# A nanobody against a helical face of a Lentibacillus DUF2624 protein

A serine near the end of a helix, flanked by small hydrophobic and acidic side chains, marked the modelled binding site on the DUF2624 domain-containing protein from Lentibacillus. The binder was a nanobody (VHH), and residues were numbered sequentially along each chain, without an antibody numbering scheme. All structures were computed, and each replacement's effect was judged from the predicted interface rather than measured.

Target sequence: MNDILKTIMMGKLKSLSEKELMGYARQYGFNLTQQEAQDMIAYIKQNQVDPFSEQGRTILFNDLASITDRQTAQKAERLFREIIKTYGIDHMF

Starting nanobody: QVQLQESGGGLVQAGGSLRLSCAASGSVSSISIMGWYRQAPGKQREFVAISSPYGIVYAGSVKGRFTISRDNAKNTVYLQMNSLEPEDTAVYYCNVKQGGEYYWGQGTQVTVSA

Here is the predicted structure of the unmutated complex.
């Protein structure tokens, strides 16, 4: 069951559009430039990301900080935590 | 407040190498994010390699072929491009991000012939 949910979530993450990402950011109180959103999406699609482990999250958000900045990456991590809590799946993380 | 001066572009045959340089001047912080982006005809500008205090990130398409390096004493970033392919043909832009601002060079053309 958890492996099926992780596969579904990774599919959604890999299919995320720039417009969707910018919309989520605005909904959760921060702005991404179009360039930042494009870069984050490209990174996610081109790399092996593992948001389900602590080490995988550390690598992911450090890489996102390099692509954007530390504050933006911290806000993106907060958004991630709010989304997983909203869907009742924070136990998987 | 940051000026960028790029060099090293040109024409090269597939399988060849080029080394790009970008000197940043003005009020450049040692904790700035410096990197390379590229834009091919008809495509959006995409990141290629980024060097930051948090690490180095490469686009998947250039991993193992391109190497970014940074000399903080000179505020200069380099891109060593090996095993070039025609798909690497683009205008390459130097980028500095600091204080919430993006600074861009004018770009240097890299053309890889078959």
């Amino acid at each position: 069951m958890n492996d099926i949910l992780k596969t579904i979530m990774m599919g959604k993450l890999k299919s995320l559009s720039e417009k969707e990402l910018m919309g989520y950011a605005r909904q959760y109180g921060f702005n991404l430039t179009q360039q930042e959103a494009q870069d984050m999406i490209a990174y996610i699609k081109q790399n092996q990301v593992d948001p389900f482990s602590e080490q995988g999250r550390t690598i992911l958000f450090n890489d996102l900080a390099s692509i954007t900045d530390r504050q933006t990456a911290q806000k993106a991590e907060r958004l991630f935590r709010e989304i997983i809590k909203t869907y009742g799946i924070d136990h998987m993380f | 407040q940051v000026q960028l001066q790029e060099s090293g572009g040109g024409l090269v045959q597939a399988g060849g190498s080029l080394r790009l340089s970008c000197a940043a001047s003005g009020s450049v912080s040692s904790i700035s994010i410096m990197g390379w982006y590229r834009q091919a005809p008809g495509k959006q500008r995409e990141f290629v390699a980024i060097s930051s205090p948090y690490g180095i990130v490469y686009a998947g398409s250039v991993k193992g072929r391109f190497t970014i390096s940074r000399d903080n004493a000179k505020n200069t970033v380099y891109l060593q491009m090996n095993s070039l392919e025609p798909e690497d043909t683009a205008v390459y832009y130097c980028n500095v991000k600091q204080g919430g601002e993006y600074y861009w060079g004018q770009g240097t053309q890299v053309t890889v012939s078959a």

That serine, target S66, lay against binder I33, I50 and S52. The nanobody's framework covered the neighboring surface, with Y37 hydrogen-bonded to target D39 and F47 resting on target D39, Y43 and I67. Each mutant was built from and compared with the template, meaning the best design up to that point.

## CDR2 and the surrounding loops

V57→F was strongly disfavored by the calculation. In the template, this CDR2 valine nestled against target Y43, D63 and I67, whereas the mutant could not be placed reliably on the target. A phenyl ring was probably too large for a space that suited a short, branched side chain.

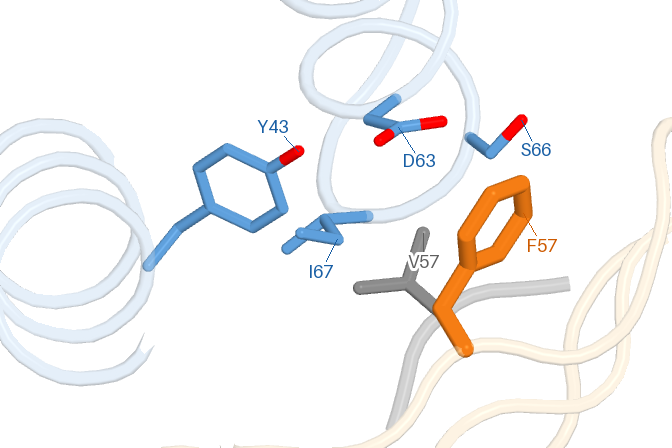
The V57→F site, with the old side chain in gray, the new one in orange, and target Y43, D63, S66 and I67 in blue. Dashes in these pictures mark polar contacts in a single prediction; the text follows the consensus of the predictions, so the two can differ.

I31→D + Y102→H left predicted affinity about the same, and the template was kept. Position 31 in CDR1 made no lasting contact as either residue. In CDR3, Y102 had leaned on target E36 and histidine did not, which suggested that this packing contributed little.

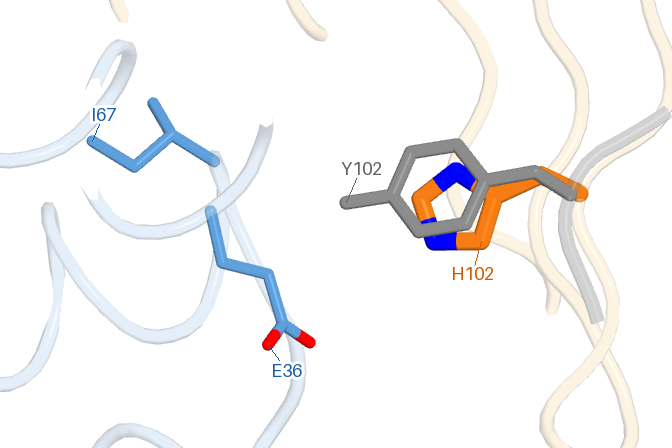
Y102→H beside target E36 and I67.

With I50→L + Y54→F, the modelled interaction became much weaker. In CDR2, I50 had covered target S66 and I67, while Y54 had lain along target A65 and R70. The mutant had no dependable binding mode. Shifting the branch point at 50 may have spoiled a close fit, but that could not be separated from the loss of the hydroxyl at 54.

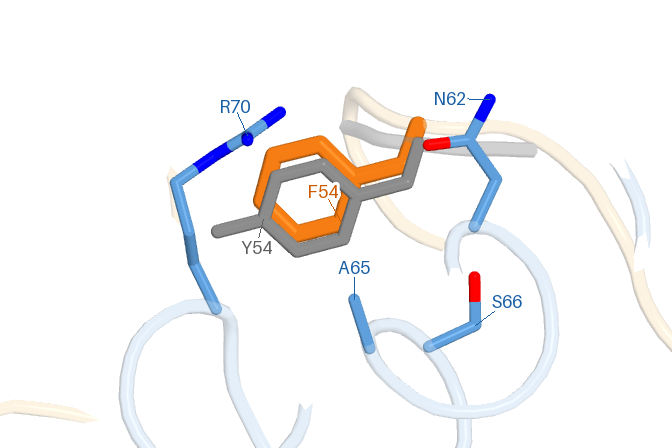
Y54→F overlaid on the template's pose, with target N62, A65, S66 and R70.

The predicted effect of I33→S + Y102→N was neutral, and neither replacement was adopted. The smaller, polar residues gave up the contacts of I33, in CDR1, with target S66 and of Y102 with target E36. Binder Y37 also lost its hydrogen bond to target D39. None of these contacts appeared indispensable in this setting.

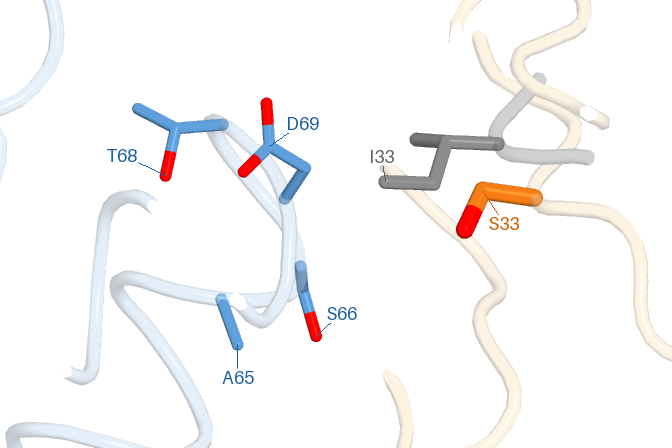
I33→S near target A65, S66, T68 and D69.

S52→K + Y58→H was predicted to bind far more weakly. Within CDR2, S52 had sat against target S66 and hydrogen-bonded to it, while Y58 only grazed target N47. No trustworthy complex emerged. Putting a long, charged lysine in place of a closely fitted serine was the likelier cause, although this pair alone could not establish it.

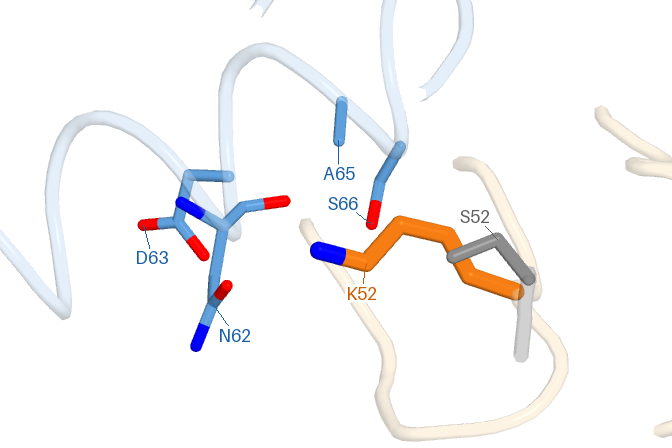
S52→K superimposed on the template's pose, with target N62, D63, A65 and S66.

For I33→L + G55→L, predicted affinity fell sharply. I33 had rested on target S66, which G55 in CDR2 just brushed, and the mutant's placement was uncertain. Leucine at 55 might have crowded the helix or strained a turn that relied on glycine's flexibility, but the altered shape at 33 could also have mattered.

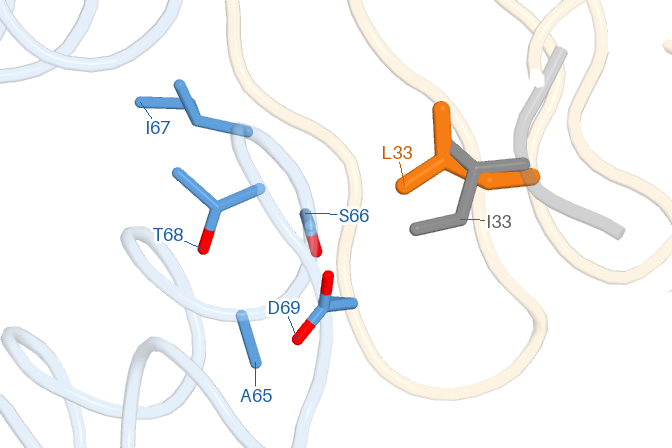
I33→L laid over the template's pose, with target residues A65 through D69.

## The base of CDR3

K97→H had a large negative predicted effect. The lysine had made only glancing contact with target T68, yet without it the nanobody found no convincing position. The contacts did not explain a loss of this size.

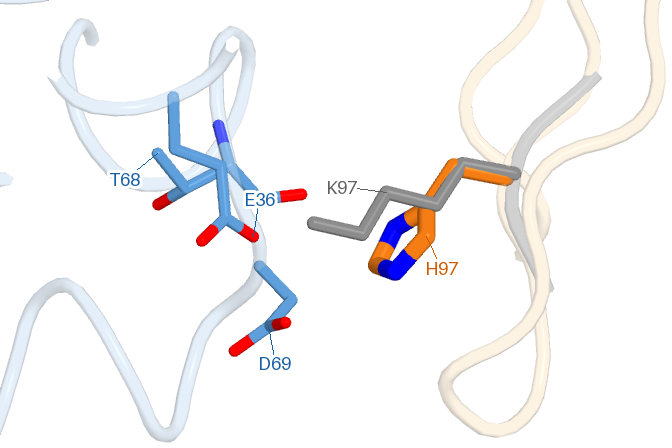
K97→H overlaid on the template's pose, near target E36, T68 and D69.

K97→L was also heavily disfavored by the calculation, again with no reliable complex to inspect. Histidine and leucine differ in shape and polarity, but both lack lysine's reach and dependable positive charge. Attraction to the nearby acids, target E36 and D69, was therefore a plausible role for K97. The starting design remained the template.

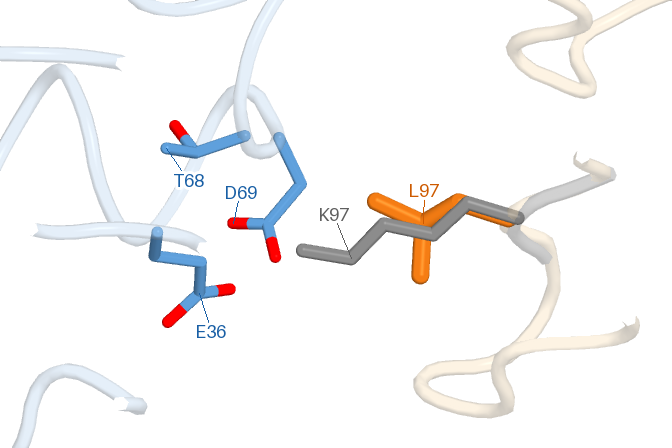
K97→L superimposed on the template's pose, near target E36, T68 and D69.

## Around target S66 and Q46

I33→N + A59→F was predicted to bind more tightly and became the template. Where isoleucine had simply touched target S66, the asparagine amide hydrogen-bonded to its backbone. Such groups are often available at the end of a helix, where they run out of helical partners.

At the end of CDR2, A59 had scarcely reached target Q46, whereas F59 lay against both A42 and Q46. Nearby bonds rearranged: the backbones of binder Y58 and G60 engaged target N47, replacing the bonds from G60 to target Q46 and from binder K63 to N47. This mutant did not separate the contributions of its two replacements.

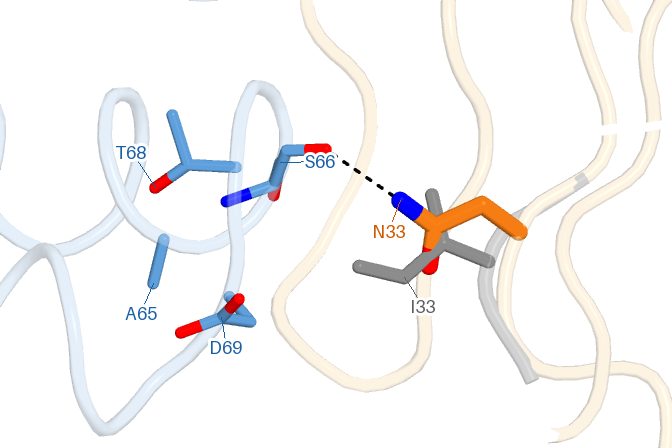
I33→N beside target A65, S66, T68 and D69.

Y54→M + K97→L made the modelled interaction far weaker. Methionine preserved the tyrosine's contacts with target A65 and R70 and also reached S66, to which the backbones of binder residues 54 and 55 now bonded. However, K97 in this template had a salt bridge to target D69 and a hydrogen bond to the target T68 backbone, and leucine made neither. Binder F59 also slipped off target A42. Given the earlier result for K97→L alone, losing the lysine was the more likely cause.

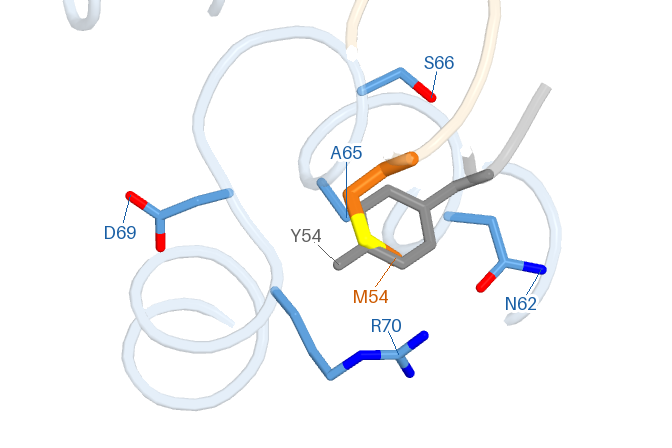
Y54→M with target N62, A65, S66, D69 and R70.

With G55→S, predicted affinity rose, and the serine was carried forward. Glycine had only skimmed target S66. Serine hydrogen-bonded to target D63 and S66 and also engaged S66 through its backbone, while binder I50 settled against that same residue. These gains apparently outweighed the loss of the bond from binder G60 to target N47 and the salt bridge from K97 to target D69. A small hydroxyl seemed to suit a polar niche where the leucine tried earlier may have been too bulky.

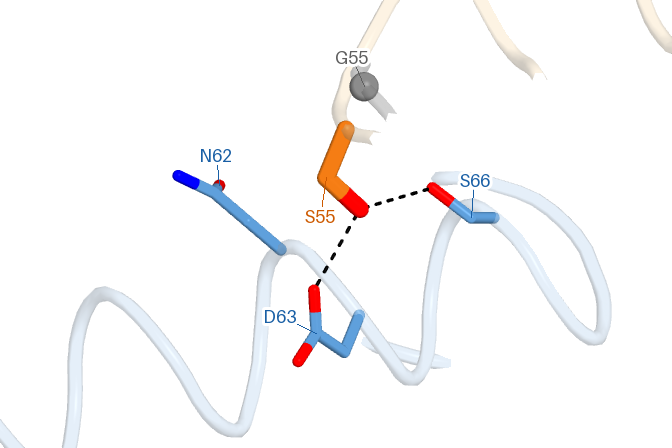
G55→S among target N62, D63 and S66.

The predicted effect of Y54→Q + I56→L was negative, so the template stood. Glutamine retained contact with target A65 but not R70, and leucine lost the faint contact of I56 with target D63. Binder I50, F59 and R45 lost interactions with target S66, A42 and Q35, respectively. New links from binder N33, V57 and K97 to target T68, I67 and E36 did not compensate. A flexible, neutral amide may have been a poorer partner for R70 than an aromatic ring, although the replacement at 56 could have shared responsibility.

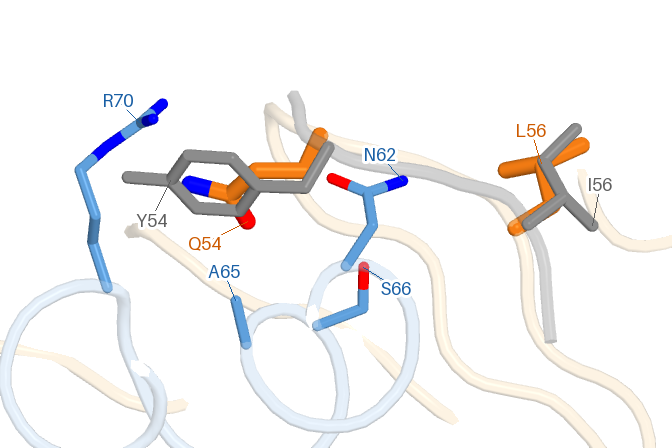
Y54→Q + I56→L with target N62, A65, S66 and R70.

## The charged flanks and the helix end

E101→D + Y102→F produced no appreciable change in predicted affinity and was not retained. Neither acid at CDR3 position 101 held a steady contact. Y102 in this template hydrogen-bonded to target E36, which phenylalanine, lacking the hydroxyl, could not do. Binder R45 also lost its bond to target Q35. Once more, the tyrosine's contribution looked small.

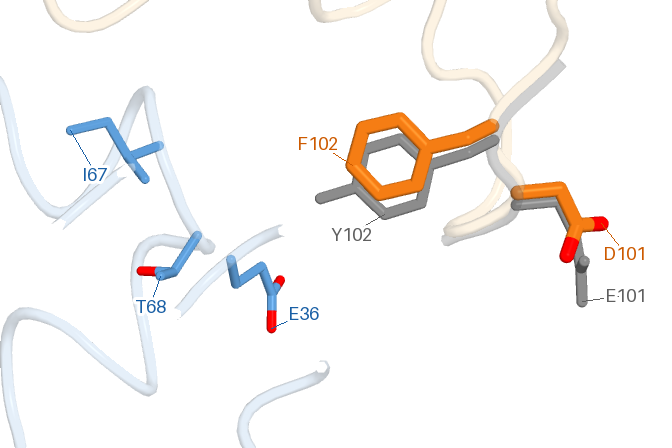
E101→D + Y102→F near target E36, I67 and T68.

N33→R + Y54→D was neither favored nor disfavored by the calculation, leaving the template in place. Arginine kept the bond to the target S66 backbone and added a salt bridge to target D39. Aspartate stayed against target A65 and exchanged the tyrosine's packing on R70 for a salt bridge. Binder S55, G60 and K97 gained polar links to target N62, N47 and E36, respectively. The added contacts brought no evident benefit, perhaps because charged groups must give up water to pair.

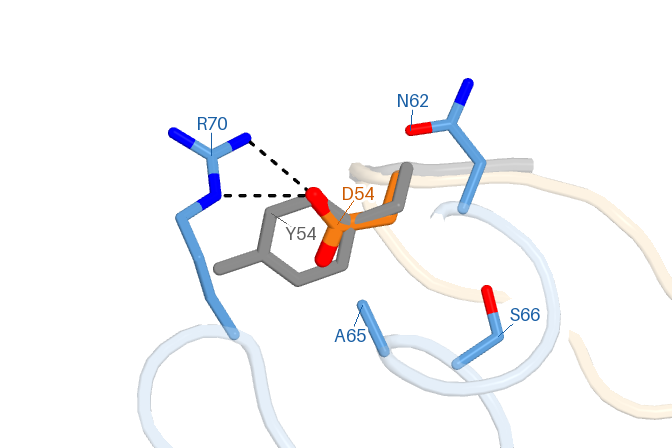
Y54→D beside target N62, A65, S66 and R70.

S52→K, this time alone, was predicted to bind much more weakly. Lysine still touched target S66 but lost the serine's hydrogen bond, extending instead to target T68 and its backbone. Binder N33 lost its hold on the S66 backbone, and framework Q44 and R45 lost interactions with target Q38 and Q35. Gains at binder V57, G60 and K97 did not offset this. The long side chain appeared to disturb the seating of the nanobody, consistent with the earlier mutant that contained it.

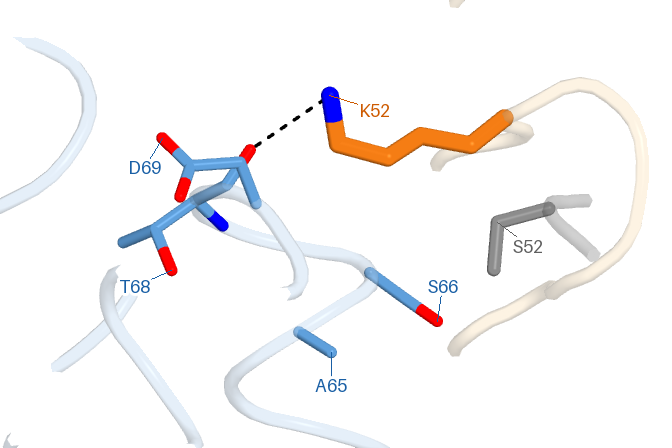
S52→K with target A65, S66, T68 and D69.

With F59→A + Y102→R, the modelled interaction grew stronger, and the mutant became the template. In place of the tyrosine's hydrogen bond, arginine lay against target E36, formed a salt bridge with it, and bonded to the backbones of target I67 and T68. Its length and positively charged guanidinium group suited a position between an acid and a helix end. Binder N33 also gained packing on target S66 and bonds to the backbones of A65 and T68.

Restoring alanine at 59 removed the packing on target A42 and left only a light touch on Q46, and binder Y58 lost its backbone bond to target N47. The contacts pointed to arginine as the source of the gain, though neither replacement was tested alone.

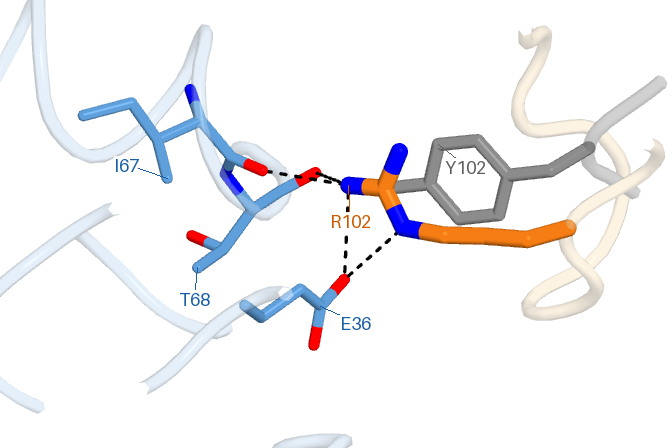
Y102→R beside target E36, I67 and T68.

## The whole interface

The best design overall was I33→N + G55→S + Y102→R, with position 59 back at its original alanine. It was predicted to bind far more tightly than the starting nanobody.

Final nanobody: QVQLQESGGGLVQAGGSLRLSCAASGSVSSISNMGWYRQAPGKQREFVAISSPYSIVYAGSVKGRFTISRDNAKNTVYLQMNSLEPEDTAVYYCNVKQGGERYWGQGTQVTVSA

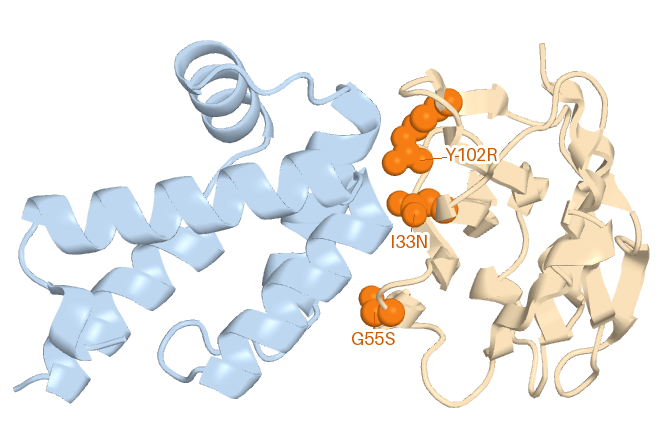
The whole final complex, with the target in pale blue, the binder in pale orange, and side chains that differ from the start as orange spheres.

The predictions favored a binder that surrounded target S66 and its neighboring backbone with compact hydrogen-bonding residues: serine at 52 and 55, and asparagine at 33. Position 33 seemed fairly permissive, since serine and arginine each appeared there in neutral pairs. In CDR3, the predictions favored long, positive side chains, with K97 pairing with target E36 and D69 in the final model and R102 linking E36 to the helix end.

Hydrophobic support came from binder I50 on target S66 and I67, V57 on Y43 and D63, and Y54 on N62, A65 and R70, although aspartate at 54 was tolerated alongside arginine at 33. Framework Y37, Q44, R45, F47 and W104 covered the target helix from Q35 to Y43, but were never varied. A large residue at 59 was not required, and positions 31 and 101 made no steady contact.

The clearest things to avoid, each strongly disfavored by the calculation on its own, were a bulky phenylalanine at 57, a long lysine at 52, and an uncharged residue in place of K97. Leucine at 50 or 55 also deserved caution, though each was seen only alongside another replacement.